Side-chain changes in a minibinder against ribosome-binding factor A

The binder covered a surface of ribosome-binding factor A, from Pseudomonadota, where strands lie alongside helices. The strands presented methionines and small polar side chains, while the helices offered a mixture of charged and hydrophobic groups. The binder, 88 residues long, faced this surface mainly with its third and fourth helices. All structures, and all judgments of whether a mutation helped, hurt or made no difference, came from computation rather than measurement.

Target sequence: MRSQRQLKVGEALRHALSGLFQRGDIPWPKGFVVPMITISEVTMSPDLRNATVYFLAMGGEGGDATQRVLSKIAGFFRHELAHAVKLRYVPNLVFEADTSLEYADNIERILSDPIVSKDLEMDENISLDPEEDI

Starting binder sequence: SSVIKELARELRENKFDSPEEAMDFAMEVLEKHAPSISSKALVIARRVREDALQYYKNNPGASEEERQQFIYGFFIVLISLIKAAKKQ

Co-folded model of the target and the binder:
């Protein structure tokens, strides 16, 4: 169970990181096709020394490639966080893709998913209602 | 499951003229079904919408095809969030 302090620090880091992605000053590797990135959650270790940064990536080279790139430039994010938030210790950052579907490859798969297809097909069944006495 | 059904149906049957219009509609559907959706999934969905609107503003030269693919991706992310919450 996470403490109030862990939750507050996690949200502060999430907010600061979201701002960094919106500004576009990130030193992306040459040739990397940058996706849209949303920071979905930041979870703190109990000692506040490690932060797991969950993200969603839309477009670009996908979540796995993006995770590898973010891990390589994690030092940039730690440096920027030192200026953006007032913490006694800036945590180490671990980036994890919050596994989402690849945009182009997954549209047909999701629409064909038995759960989604079943939900869509149930809308076609309009039955005649029986007469109620009372 | 009725929220997934409504989102998938609207994605299939509608062509939205702008990303803002599409995102507003999708969020309206989610908010309408809020009691049946994980609070965490709703929070993440709102964050994705906010970031997507900013991303679109920062890429004003997008083609019509790129716009439509971005809209489809947004709906797919929302459906995926709802499905992931149901596995719990």
């Amino acid at each position: 169970m996470r403490s109030q302090r862990q939750l507050k620090v996690g949200e502060a880091l999430r907010h600061a990181l979201s701002g960094l992605f919106q500004r576009g000053d990130i030193p992306w590797p040459k040739g990397f096709v940058v996706p849209m990135i949303t920071i979905s959650e930041v979870t703190m270790s109990p000692d506040l020394r490690n932060a797991t940064v969950y993200f969603l990536a839309m477009g670009g080279e996908g979540g796995d490639a993006t995770q590898r790139v973010l891990s390589k430039i994690a030092g940039f994010f730690r440096h920027e966080l030192a200026h953006a938030v007032k913490l006694r210790y800036v945590p180490n950052l671990v980036f994890e893709a919050d596994t989402s579907l690849e945009y182009a490859d997954n549209i047909e798969r999701i629409l064909s998913d038995p759960i989604v297809s079943k939900d869509l097909e149930m809308d076609e069944n309009i039955s005649l209602d029986p007469e109620e006495d009372i | 499951s009725s929220v997934i059904k409504e989102l998938a149906r609207e994605l299939r049957e509608n062509k939205f003229d702008s990303p803002e219009e599409a995102m507003d509609f999708a969020m309206e559907v989610l908010e309408k079904h809020a009691p049946s959706i994980s609070s965490k999934a709703l929070v993440i969905a709102r964050r994705v919408r906010e970031d997507a609107l900013q991303y679109y503003k920062n890429n004003p030269g997008a083609s019509e095809e790129e716009r439509q693919q971005f809209i489809y991706g947004f709906f797919i992310v929302l459906i995926s969030l709802i499905k992931a919450a149901k596995k719990q």

Each candidate was made from the current lead, initially the starting binder, and compared with it. Mutated residues always belong to the binder, and their contact partners to the target.

The first candidate carried Q69P/Y72I in helix 4. Q69 had no lasting contact with the target, and Y72 only grazed I107. In the presence of these mutations, predicted binding appeared diminished, and the starting binder remained the lead. The candidate could not be placed reliably, so its contacts were unknown. Proline lacks a backbone amide hydrogen and may have disturbed the helix, although loss of the tyrosine could also have mattered.

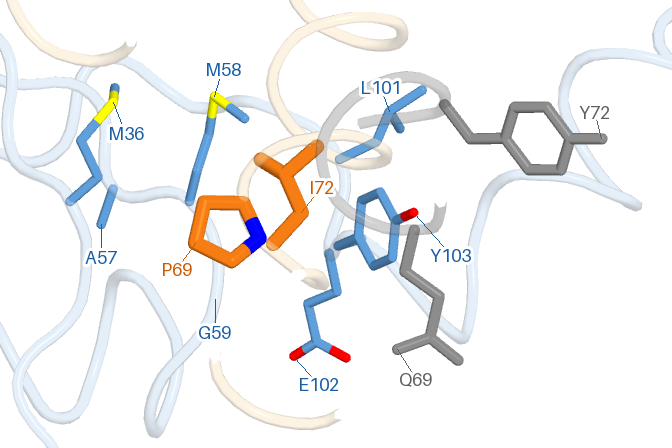
Q69P/Y72I laid onto the earlier pose near target M58, L101 and Y103, with old side chains in gray, new ones in orange and target residues in blue. In every panel, a dashed line is a polar contact in that particular model; the description keeps to bonds found in a majority of the models.

I44S/V48Q altered helix 3, where I44 rested against S40 and V48 against T38 of a target strand. Modeling suggested that the binder lost affinity, and the pair was dropped. Again no dependable binding arrangement emerged. Both mutations replaced hydrophobic side chains with polar ones, which probably covered the strand less well.

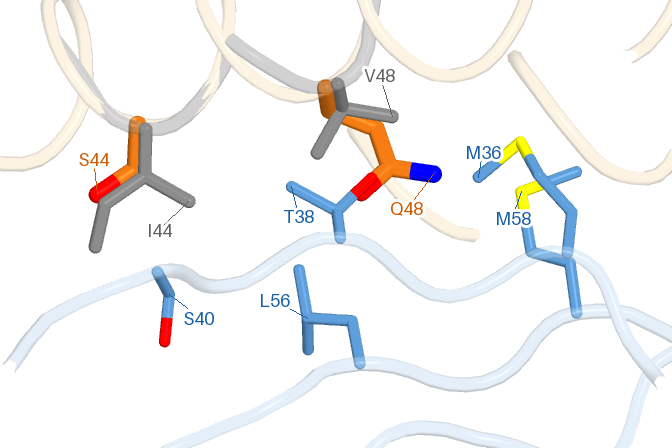
I44S/V48Q laid onto the earlier pose near target M36, T38 and S40.

I44L/R47Q changed I44 again, together with an arginine in mixed surroundings. R47 formed a salt bridge with E11 and a hydrogen bond to the backbone of S40, but also lay against the positively charged R14. Predicted affinity turned out higher, and this candidate became the current lead. L44 kept the contact with S40, Q47 settled against T38, and the binder shifted so that its Y55 reached the target's P35. Relief of repulsion from R14 plausibly outweighed the lost salt bridge, though the leucine may have contributed.

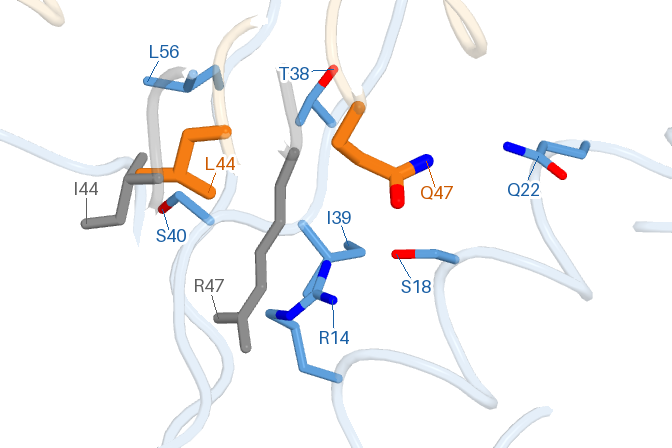
I44L/R47Q with target R14, S18, T38 and S40.

Next came E50R/A84K. E50 made only glancing contact with Q22, as did A84 with S100 and L101. With both mutations, modeled binding went up, and they were carried forward. R50 merely brushed S18 and Q22, whereas K84 hydrogen-bonded to S100 and lay along L101. In the adjusted pose, binder F70 also met target M36. Lysine offers a long nonpolar stem and a polar tip, which seemed to suit this site, but its effect was not separated from that of E50R.

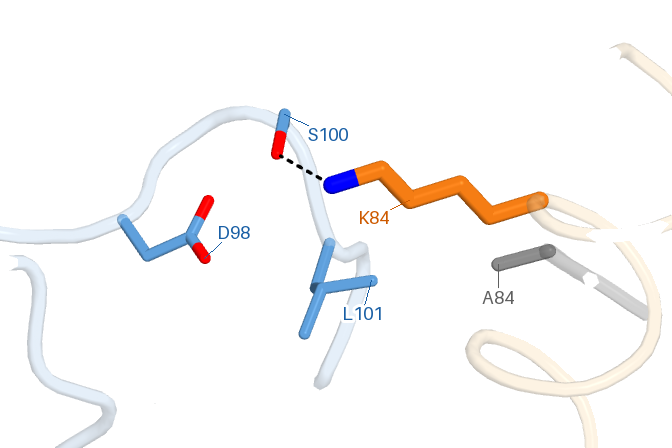
A84K with target D98, S100 and L101.

In R49A/K83R, the first residue had no regular partner, while K83 formed salt bridges with E102 and D113 and also leaned on I115. This candidate was predicted to bind much like the current lead, which was retained. A49 stayed clear of the target, and R83 only skimmed E102. The lysine's salt bridges were apparently less important than they looked.

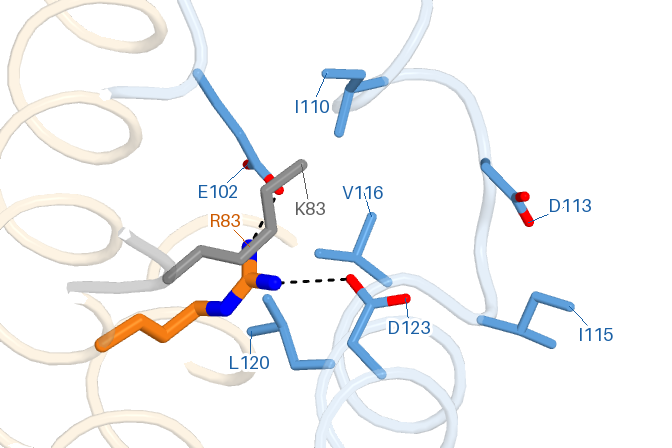
K83R with target E102, D113 and I115.

S1Y/Y55S changed the binder's first residue, which grazed D119, and a helix 3 tyrosine that lay over P35 and M36. For this variant, the interface was predicted to bind far worse, and the lead stood. No trustworthy pose was found. An aromatic ring can cover proline and methionine as serine cannot, making Y55S the likelier cause, although it was not tested alone.

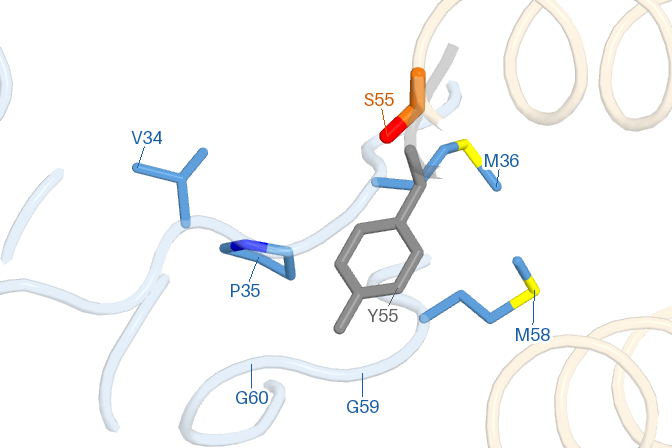
Y55S with target V34, P35 and M36.

F70E/K87R replaced a phenylalanine nestled against M36 and M58 and a lysine that just reached I115. In the presence of these mutations, predicted binding appeared essentially unaffected, and they were not adopted. The binder shifted, and neither new residue held a contact. The contacts did not explain why exchanging an aromatic ring for a charge cost so little.

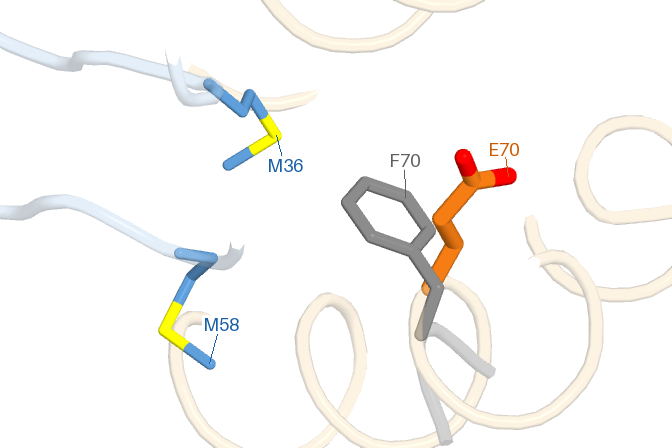
F70E with target M36 and M58.

I76L/K87R paired the same lysine mutation with a change to I76, which sat among Y103, A104 and I110. Modeling suggested that the binder retained its affinity, leaving the lead in place. L76 contacted A104, R87 again found no partner, and binder K84 gained a salt bridge with target D98. Leucine preserved the hydrophobic character of the site, and the new bridge may have offset its reduced packing.

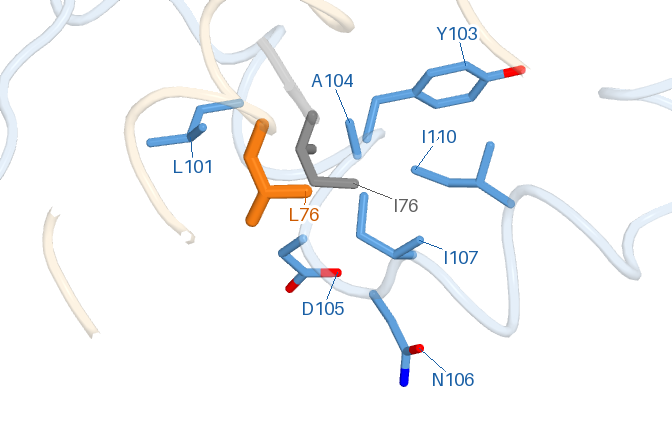
I76L with target Y103, A104 and I110.

R9Y/K83N combined a change at R9 in helix 1, which had no persistent contact, with removal of the lysine bridging to E102 and D113. Predicted affinity turned out about the same, and the lead was kept. Y9 lay against L120 and N83 against Y103. As the pose moved, binder R12 and Y72 gained hydrogen bonds to target S117 and E108, while binder I76 and V77 lost contact with target I110 and Y103. Gains and losses may have balanced, and position 83 again seemed tolerant.

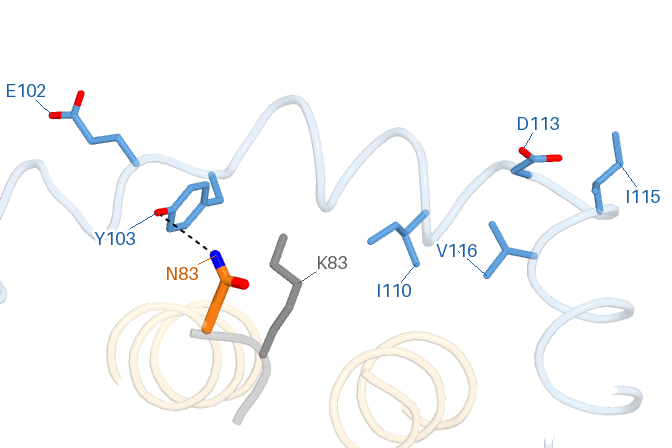
K83N with target E102, Y103 and D113.

I79R/S80M altered neighbors in helix 4. I79 rested on I110, while S80 lay against E102 and hydrogen-bonded to its backbone. With these mutations, modeled binding fell sharply, and the pair was discarded. R79 held no contact, M80 pressed against L101 and Y103, and the shifted binder lost the hydrogen bond from its K84 to target S100. A charge probably suited the hydrophobic site poorly, and methionine could not reproduce the hydrogen bonding of a serine hydroxyl.

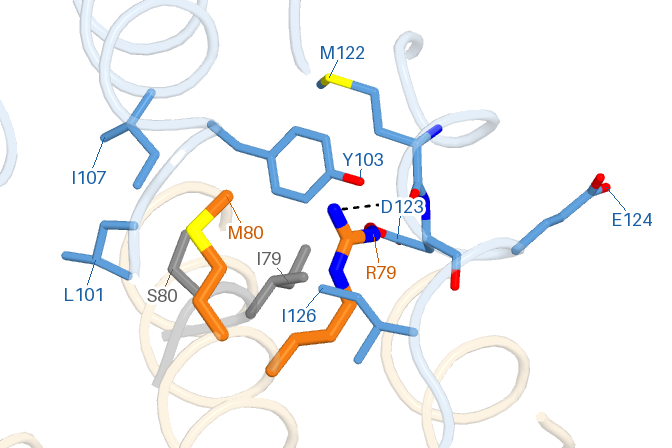
I79R/S80M with target L101, Y103 and I107.

I79L/L81H changed I79 again, along with L81, which lay against L101. The result was predicted to be a much weaker binder than the current lead and was set aside. L79 moved to I107, and H81 had no stable partner. Binder F75 and K83 found new packing, but I76, V77 and K84 lost their contacts with target I110, Y103 and S100, respectively. The more polar histidine may have unseated the helix, or position 79 may have required the particular shape of isoleucine.

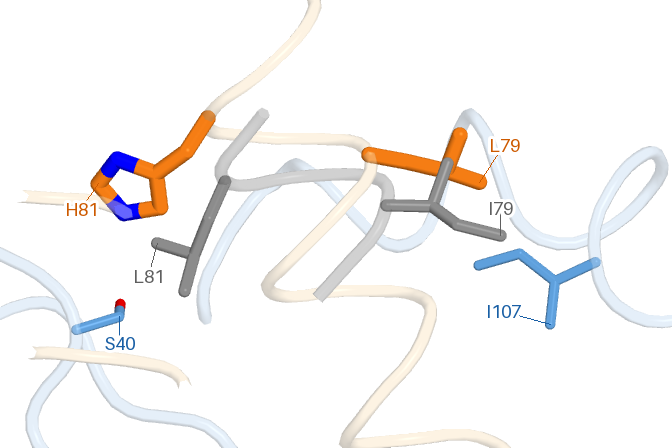
I79L/L81H with target S40 and I107, the old binder laid onto the new pose.

In V77N/K87Y, the original valine touched Y103 and the lysine grazed I115. For this variant, the modeled interface bound worse, so the lead did not change. N77 lay against L56 and M58, and Y87 made no lasting contact. Binder K84 traded target S100 for D98, while binder I76 and L81 came away from target I110 and L101. A polar amide among hydrophobic neighbors was the likelier liability, since position 87 had contributed little contact in any form.

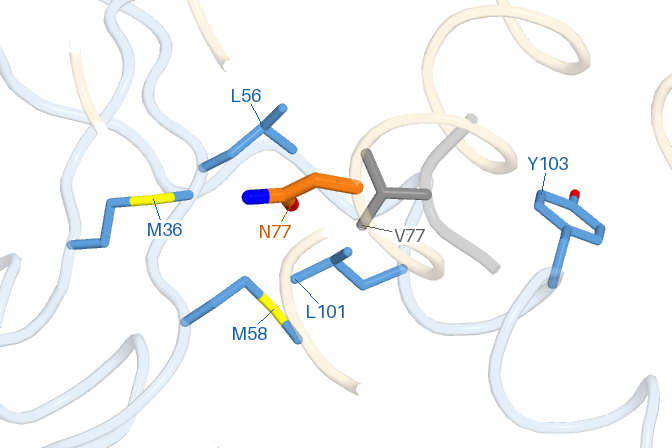
V77N with target L56, M58 and Y103.

L44S/Q47Y returned to helix 3. L44 rested on S40, while Q47 lay against T38 and hydrogen-bonded to R14, S18 and the backbone of I39. In the presence of these mutations, predicted binding appeared reduced, and neither was kept. S44 scarcely reached S40, Y47 engaged only R14, and the packing of helix 4 rearranged. Serine at 44 had now accompanied a decline twice, suggesting a need for hydrophobic bulk, though the tyrosine also gave up much of the glutamine's hydrogen bonding.

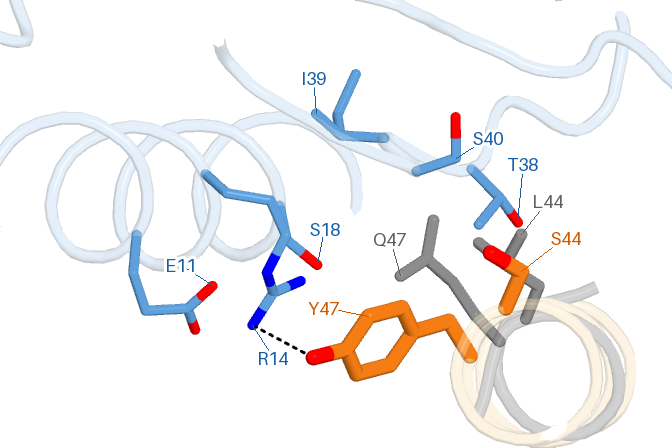
L44S/Q47Y with target R14, S18, T38 and S40.

K15D/N58R changed a loop residue and a helix 3 residue, neither in sustained contact with the target. Modeling suggested that the binder gained affinity, and this candidate became the current lead. D15 remained without a partner, but in the shifted pose R58 lay against V34 and hydrogen-bonded to the backbone of V34 and P35. Arginine's reach probably gave access to exposed carbonyls in this target loop, although an indirect effect of K15D could not be excluded.

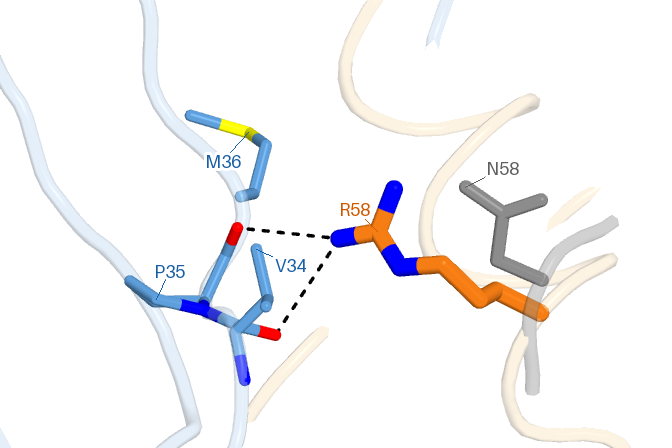
N58R with target V34, P35 and M36.

V43E/Q47D placed acidic residues where V43 had grazed R14 and Q47 had hydrogen-bonded to it. Predicted affinity turned out higher, and the candidate took over as the lead. Both E43 and D47 formed salt bridges with R14, and E43 also hydrogen-bonded to H15. The binder shifted, its K40 pairing with target E11, while its D51 and R58 lost packing on target I37 and V34. Charge complementarity around R14 apparently outweighed these losses and the closeness of E43 to the like-charged E11.

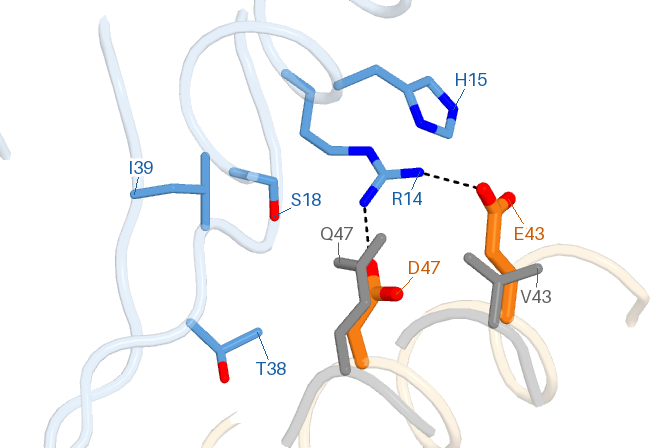
V43E/Q47D with target R14, H15 and S18.

R49A/S80A removed an arginine that still had no regular partner and a serine that now only skimmed S100. With these mutations, modeled binding dropped steeply, and the lead was retained. A49 made no contact and A80 lay against L101, but the pose moved, separating binder K40 from target E11 and binder D51 from target M36. Because R49A had been tolerated in an earlier pairing, suspicion fell on S80A. The serine's light contact did not explain so large an effect.

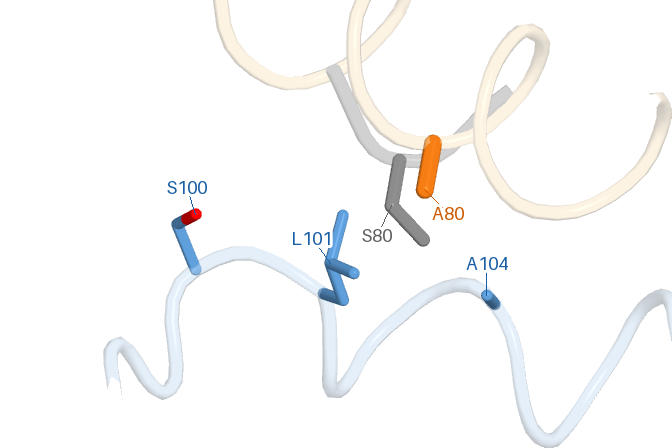
S80A with target S100, L101 and A104.

The best design overall was therefore the V43E/Q47D candidate, which differed from the start by K15D/V43E/I44L/R47D/E50R/N58R/A84K. It was predicted to bind far better than the starting binder, and its interface was modeled with confidence.

Final binder sequence: SSVIKELARELRENDFDSPEEAMDFAMEVLEKHAPSISSKALELARDVRRDALQYYKRNPGASEEERQQFIYGFFIVLISLIKKAKKQ

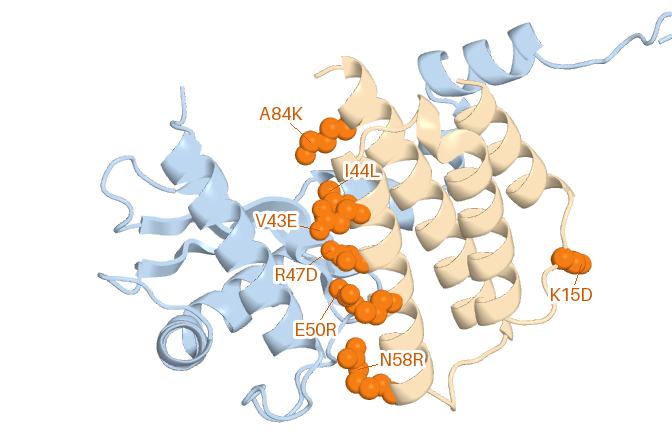
The final complex, with the target in pale blue, the binder in pale orange and side chains that differ from the start as orange spheres.

For this target, the predictions favored acidic side chains at binder positions 43 and 47 facing target R14, with binder K40 beside target E11. Across the target's strand and adjoining loop, they favored hydrophobic residues at binder positions 44 and 48 over S40 and T38, an aromatic ring at 55 over P35 and M36, and arginine at 58 reaching the backbone. In helix 4, they favored hydrophobic residues at 76, 77, 79 and 81, serine at 80, and lysine at 84 near target D98 and S100. Binder positions 70, 83 and 87 appeared more forgiving.

The predictions argued against a positive charge at binder position 47, serine at 44 or 55, proline within helix 4, and polar replacements at 48, 77, 79 or 81. Even conservative changes at 79 and 80 accompanied large predicted losses. Since mutations were always made in pairs, each of these preferences remained an inference.